# Editing a minibinder against a methyltransferase DNA-binding domain protein

The target is the methylated-DNA-[protein]-cysteine S-methyltransferase DNA binding domain-containing protein from Chromatiaceae.

Target sequence: MNYSQLPTPFGAIGIFWQDHQLIRVLLAPELATGPTLEQARARVAAPTWLSAEMEAYFTDPRHHFSCAIEPTGTVFQRRVWAMIAALPPGCPRTYGSLAEALDSSARAVGNACRANPVPLRIPCHRVIAARGLGGFAGDRSGRLIEIKRWLLDHEAMFSPEQPRQSETLEPLEPLEPRWPSEARVQQ

Starting binder sequence: MSKEFREKELKEFEEALKKSGLTKKQQKVFLRQFRFLIRYSEDYTEEEFEVFKSWILKRFDKLR

The two are predicted to dock like this:
Amino acid sequence: MNYSQLPTPFGAIGIFWQDHQLIRVLLAPELATGPTLEQARARVAAPTWLSAEMEAYFTDPRHHFSCAIEPTGTVFQRRVWAMIAALPPGCPRTYGSLAEALDSSARAVGNACRANPVPLRIPCHRVIAARGLGGFAGDRSGRLIEIKRWLLDHEAMFSPEQPRQSETLEPLEPLEPRWPSEARVQQ
Amino acid sequence: MSKEFREKELKEFEEALKKSGLTKKQQKVFLRQFRFLIRYSEDYTEEEFEVFKSWILKRFDKLR
């Protein structure tokens, strides 16, 4: 397991990766505690395949992340994450709307969002409350909420209108994950 | 980076926004994002800061 940090316009992010696969993203690594920081004792330079995607996204939010991921989670978490991964930039959806599509509750969707191992790649910042941004990873300092606002602002400037898929007014539908096999997920 | 450097950079960006022809809404968003960069750049090298500044300016130039 390799650990890198990438500076961004909203501060450094922490990245765990192995064998061209993105494993975990920490949007505010200075807030992380315990073994995660202790295991990151020897940072390595971020791999070009990942730093190039980050530069592309921060330059133009319409960039579609293509880096490989294999997020581990429950069947429900993976359904939520797959749905979020399909959300276009600049078109945030509410926790309630995702819950309706998944025949679940906004609280359950929110818990799955908090469990997202790879924010940005799975863009959980695009899920908001009916009024305001809602929470973001339970941040007591407001740091992660400020990052969520930054990301939404970034996306709104380049996609003030709905994407072409949104123009067809398609309802939210659960997507089958298109990353590595579901044989690793117990149902 | 120093307080004087960050204040100079912010002043220069504000002046560029006033001359940009962007809508008031766009100017507010760019200014908020640049202030965020200034707030969190204290520990950045000048090289890192210039990279992020260039990303913001690239977006800015695309919109005006």

All structures and outcomes described here are computational predictions, not measurements.

## 1. Candidate Q33E

Where Q33E is made, the binder's predicted affinity slips. In the starting design, Q33 on helix 2 lies against target W150 and hydrogen-bonds to its backbone. With glutamate there, the binder cannot be placed reliably on the target.

Glutamate has nearly the shape of glutamine, but it is negatively charged and lacks the amide that donates a hydrogen bond. That charge may be unwelcome near target D153. The starting design remains the current lead.

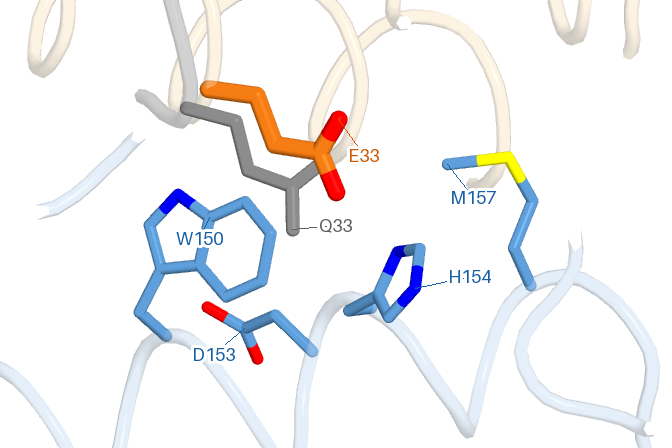
Q33E near target W150, D153, H154 and M157, with the old side chain in gray, the new one in orange and target residues in blue. Throughout, dashed lines are the polar contacts of just the one model drawn; some don't hold up in repeat predictions, and the text doesn't count them.

## 2. Candidate F60M

Given F60M, predicted binding to the target rises. Neither phenylalanine nor methionine at this helix 3 position keeps a consistent contact with the target, so the contacts do not explain the gain. An indirect effect on the binder's own packing is possible. F60M is carried forward.

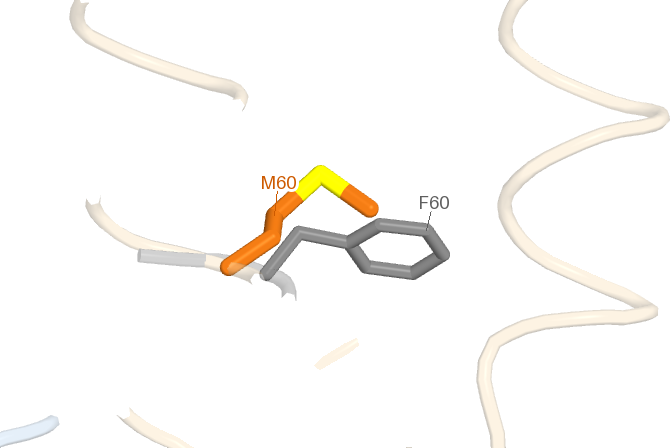
F60M, with no target residue near enough to be drawn.

## 3. Candidate R39K/Y40D/W55T

As a variant of the current lead, R39K/Y40D/W55T is predicted to be a much weaker binder. In the lead's helix 2, R39 forms a salt bridge with target E146, while Y40 hydrogen-bonds to the same glutamate and rests against target R143. On helix 3, W55 covers target P7, T8, P9, E55, F58 and T59.

The candidate has no dependable bound arrangement. Aspartate may repel target E146, and threonine offers far less surface than tryptophan, but the effects cannot be separated. None of the edits is kept.

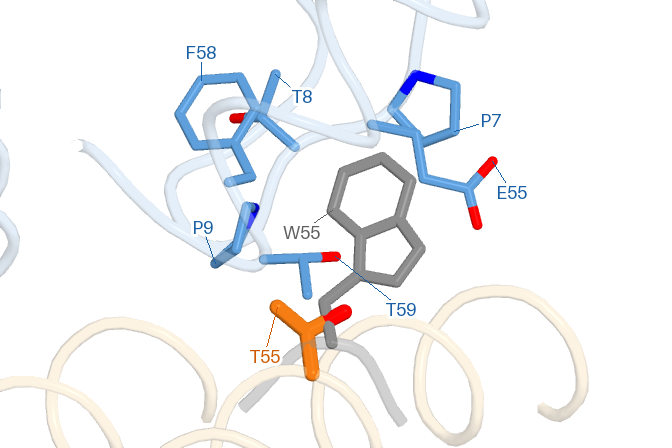
W55T beside target P7, T8, P9, E55, F58 and T59.

## 4. Candidate L37Y

For the L37Y variant, computed affinity falls relative to the current lead. Both side chains reach from helix 2 to target P9, and the losses appear elsewhere. Binder Q33 gives up its hydrogen bond to the backbone of target W150, and binder F52 leaves target P7 and T8. The larger ring probably shifts how the binder sits, so leucine stays.

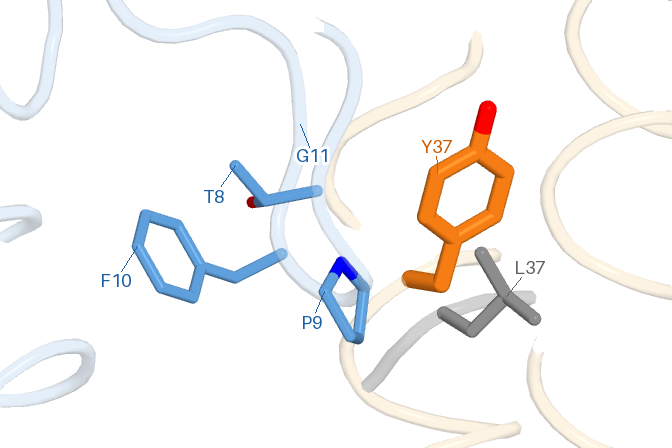
L37Y beside target T8, P9, F10 and G11.

## 5. Candidate Y40E

Following Y40E, the binder is expected to bind more weakly. Tyrosine lies against target R143 and hydrogen-bonds to target E146, and glutamate exchanges these contacts for a salt bridge with R143.

The new charge pair apparently does not repay the loss. A carboxylate is costly to withdraw from water, and here it also has the acidic E146 as a neighbour. The current lead is unchanged.

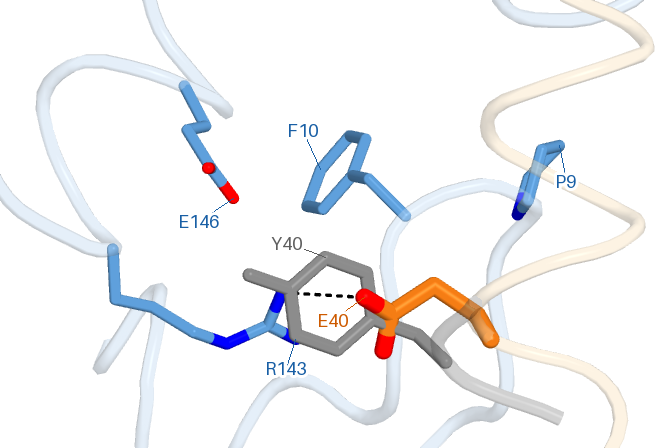
Y40E with target P9, F10, R143 and E146.

## 6. Candidate W55F

W55F leaves the design a weaker binder in the prediction. Tryptophan spans both the target's P7–P9 stretch and its helical residues E55, F58 and T59. Phenylalanine retains only F58 and T59, and binder Y44 loses its hydrogen bond to the backbone of target A12. The smaller rigid ring seems unable to bridge these surfaces, and the edit is dropped.

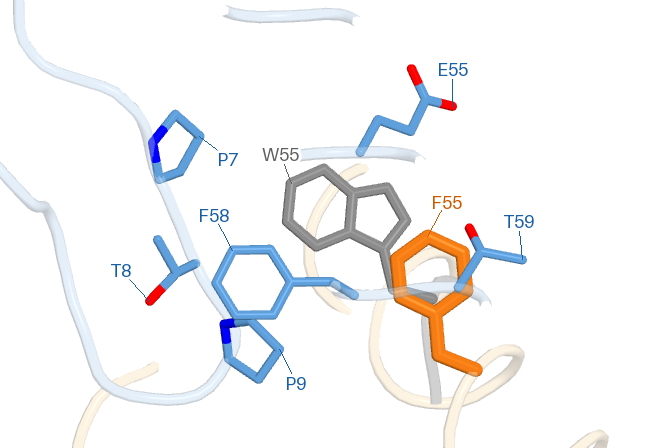
W55F with target P7, T8, P9, E55, F58 and T59.

## 7. Candidate W55M

Where W55M is made, modelled affinity climbs sharply. Methionine gives up target E55 and T59 but keeps P7, T8, P9 and F58. Elsewhere, binder F36 gains contact with target R143, and binder F52 with target A12. There are losses too: binder Q33 and Y44 no longer hydrogen-bond to the target backbone at W150 and A12, respectively, and Y44 eases away from target G11.

Comparison with W55F suggests that reaching the target's P7–P9 stretch matters more than having an aromatic ring. A flexible, nonpolar chain can plausibly follow the proline surfaces while letting the helices settle. W55M joins F60M in the current lead.

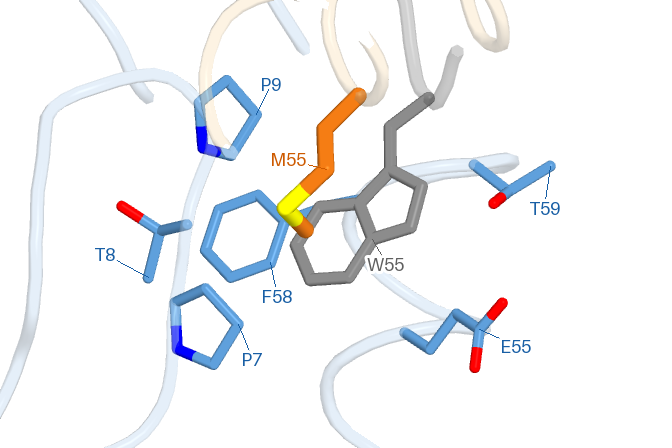
W55M among target P7, T8, P9, E55, F58 and T59.

## 8. Candidate R32Y/Y44N/M55Y

Given R32Y/Y44N/M55Y, predicted binding drops steeply. In the current lead, R32 on helix 2 forms a salt bridge with target D153 and lies along target R149, despite their like charges. Binder Y44, in a loop, only grazes target F10, G11 and R143, while binder M55 fits against target P7–P9 and F58.

No reliable complex emerges for the candidate. Removing the charge at position 32 and putting a rigid ring at 55 are both plausible causes, though neither is isolated. The lead stands.

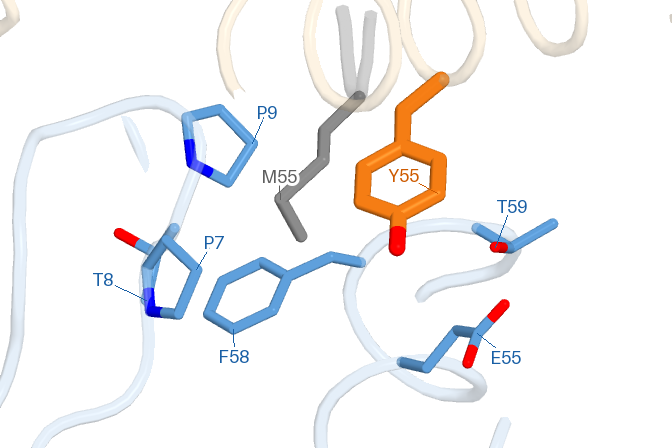
M55Y beside target P7, T8, P9, E55, F58 and T59.

## 9. Candidate V29Y/Q33K/F36I

As a variant of the current lead, V29Y/Q33K/F36I is computed to be a far weaker binder. All the edits lie on helix 2. Binder V29 touches target D153 and M157, whereas tyrosine keeps only D153 and hydrogen-bonds to its backbone. K33 stays against target W150 and adds a bond to its backbone. I36 keeps target F10 and E146 but trades R143 and I147 for W150.

Binder Y40 and Y44 gain contacts around target P7–F10, while binder F30, V51 and F52 lose target M157, P7 and G11, respectively. The added hydrogen bonds seem not to compensate for the disturbed packing, and the edits are discarded.

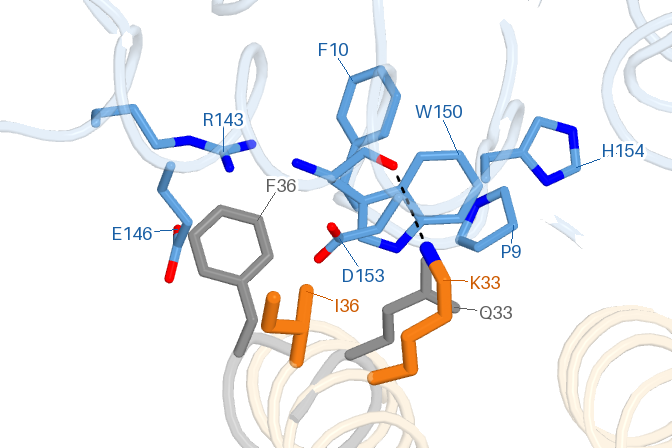
F36I and Q33K with target P9, F10, R143, E146, W150, D153 and H154.

## 10. Candidate V29F

For the V29F variant, predicted affinity falls far below that of the current lead. Phenylalanine keeps valine's contacts with target D153 and M157 and adds H154, while binder F36 gains target W150. However, binder F30 and L63 both lose target M157.

As in the candidate containing V29Y, a large ring at position 29 appears to keep other binder residues off this methionine. A side chain can gain contacts of its own at the expense of the whole interface. Valine stays.

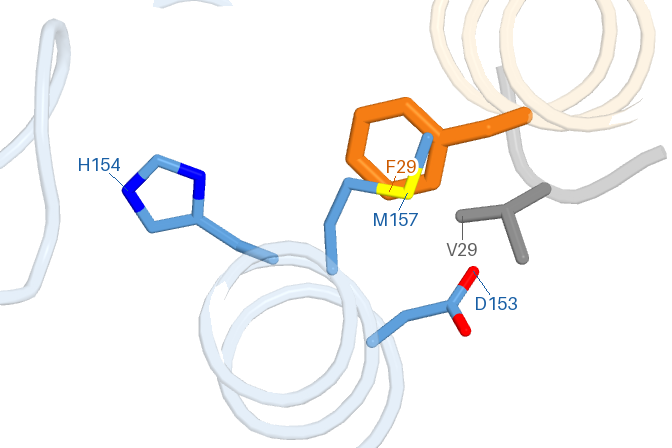
V29F against target D153, H154 and M157.

## 11. Candidate Y40V/F52W/R59I

Following Y40V/F52W/R59I, the binder is predicted to bind more strongly. V40 preserves the contact with target R143, and W52 preserves those with target P7, G11 and A12. The contacts change most at position 59 on helix 3. Arginine hydrogen-bonds to the backbone of target T59, H154 and M157 and touches P61 and H154, whereas isoleucine nestles among target P9, F58, W150, H154 and F158.

Binder L37 also gains target F10, and binder K62 gains contact with target F158 and a salt bridge with target D60. Filling a largely aromatic pocket with a compact hydrophobic group is a plausible benefit, but no single edit can take the credit. All three enter the current lead.

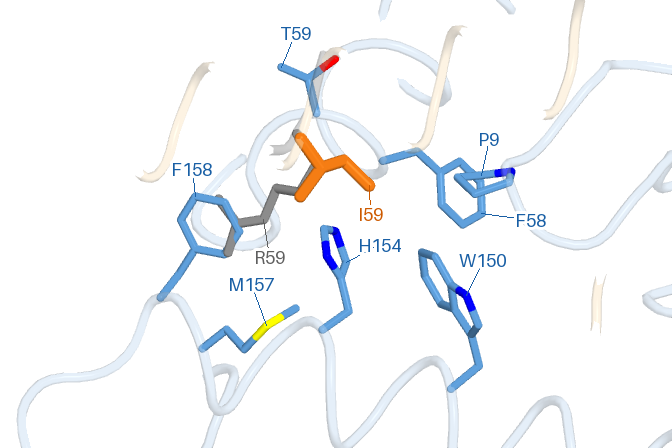
R59I among target P9, F58, T59, W150, H154, M157 and F158.

## 12. Candidate V40Y/I59F/K62R

V40Y/I59F/K62R leaves the design a much weaker binder in the model. Y40 keeps target R143 and adds contact with F10 and a hydrogen bond to E146. F59 retains target H154 and F158 but exchanges P9, F58 and W150 for T59, P61 and M157. Binder R62 preserves the salt bridge with target D60, yet leans on target T59 in place of F158.

Contacts also shift around binder F36 and W52, and binder L37 loses target F10. Withdrawal from the aromatic pocket may be costly, although this candidate alone cannot show it. The lead is retained.

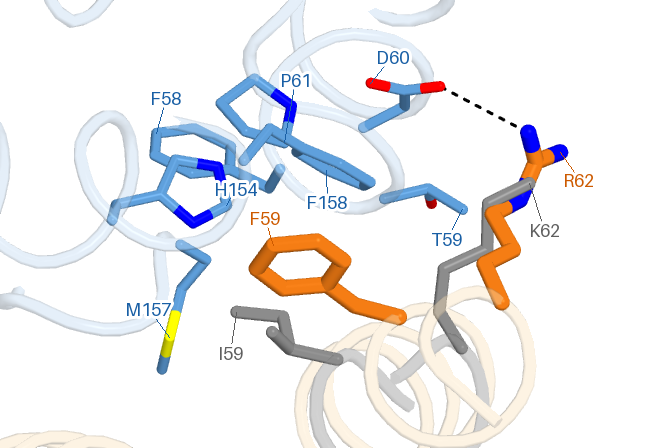
I59F and K62R with target F58, T59, D60, P61, H154, M157 and F158.

## 13. Candidate L37E/M55Q/L63R

Where L37E/M55Q/L63R is made, expected affinity drops sharply. In the current lead, L37 meets target F10, M55 meets target P7–P9, and L63, near the end of helix 3, meets target M157 and F158.

The candidate's position on the target is too uncertain to assign contacts. Each edit puts a polar or charged group opposite a mostly nonpolar surface, which probably removes much of the reward for burying it. None is carried forward.

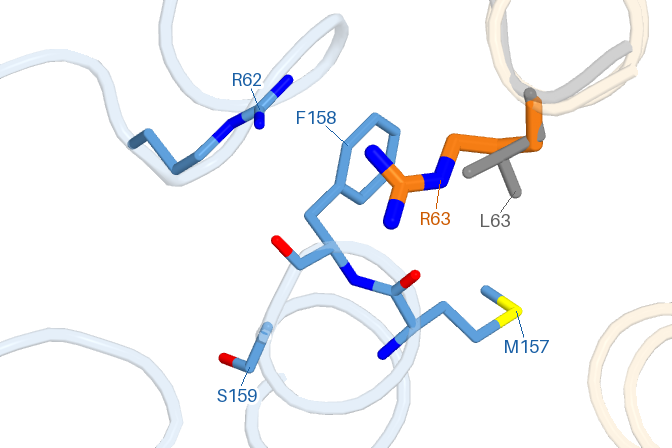
L63R, with the variant laid onto the earlier design's pose, near target R62, M157, F158 and S159.

## 14. Candidate I59F

Given I59F alone, computed binding drops steeply. As in candidate 12, the ring leaves target P9, F58 and W150 for T59, P61 and M157, while staying beside H154 and F158. Helix 2 adjusts as well. Binder Q33 and F36 gain interactions with target W150, and binder V40 with target F10, but binder R32 loses target R149 and F36 loses target R143 and I147.

This edit is therefore sufficient for a large predicted loss. Both side chains are hydrophobic, so shape is the likely cause: the pocket seems to admit isoleucine but not the longer, flat ring. I59 stays.

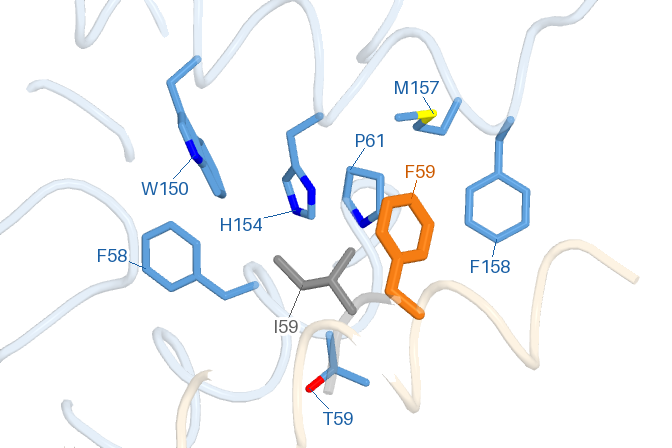
I59F with target F58, T59, P61, W150, H154, M157 and F158.

## 15. Candidate V29A/R32L/R39Y

As a variant of the current lead, V29A/R32L/R39Y is predicted to be a far weaker binder. In the lead, V29 touches target D153 and M157, while R32 and R39 form salt bridges with target D153 and E146, respectively.

The candidate yields no trustworthy bound structure. Leucine and tyrosine cannot replace the charge pairs, and alanine offers less surface than valine, so any of the edits may contribute. The lead is unchanged.

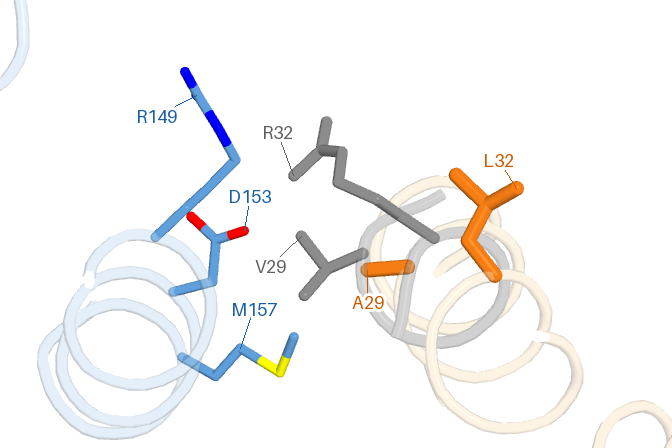
R32L and V29A beside target R149, D153 and M157.

## The final design

The best design is candidate 11, which differs from the start by Y40V/F52W/W55M/R59I/F60M. It is predicted to bind much more strongly than the starting design, and its interface is modelled with confidence.

Final sequence: MSKEFREKELKEFEEALKKSGLTKKQQKVFLRQFRFLIRVSEDYTEEEFEVWKSMILKIMDKLR

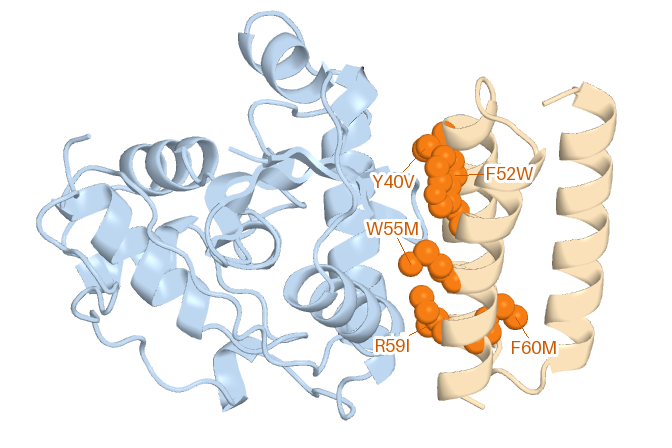
The whole final complex, with the target in pale blue, the binder in pale orange and side chains that differ from the start as orange spheres.

## What this target wants from a binder

On helix 3, the predictions favor nonpolar side chains of well-matched shape. Flexible M55 follows target P7–P9, and compact I59 occupies the pocket lined by target P9, F58, W150, H154 and F158. Around them, binder W52 covers target P7, G11 and A12, binder L63 meets target M157 and F158, and binder K58 and K62 pair with target E55 and D60. Binder M60 is also favored, without steady target contact.

On helix 2, they favor small V29 beside target M157, neutral Q33 against target W150, L37 against target F10, and an uncharged residue at 40 beside target R143. They also support keeping binder F36 against target F10 and I147, and binder R32 and R39 opposite target D153 and E146, although that evidence comes only from combined edits.

The predictions disfavor aromatic rings at binder positions 29, 37, 55 and 59, acidic residues at 33 and 40, and making the nonpolar contact positions polar as a group. An added hydrogen bond or salt bridge is no assurance of better predicted binding when existing packing is lost along with it.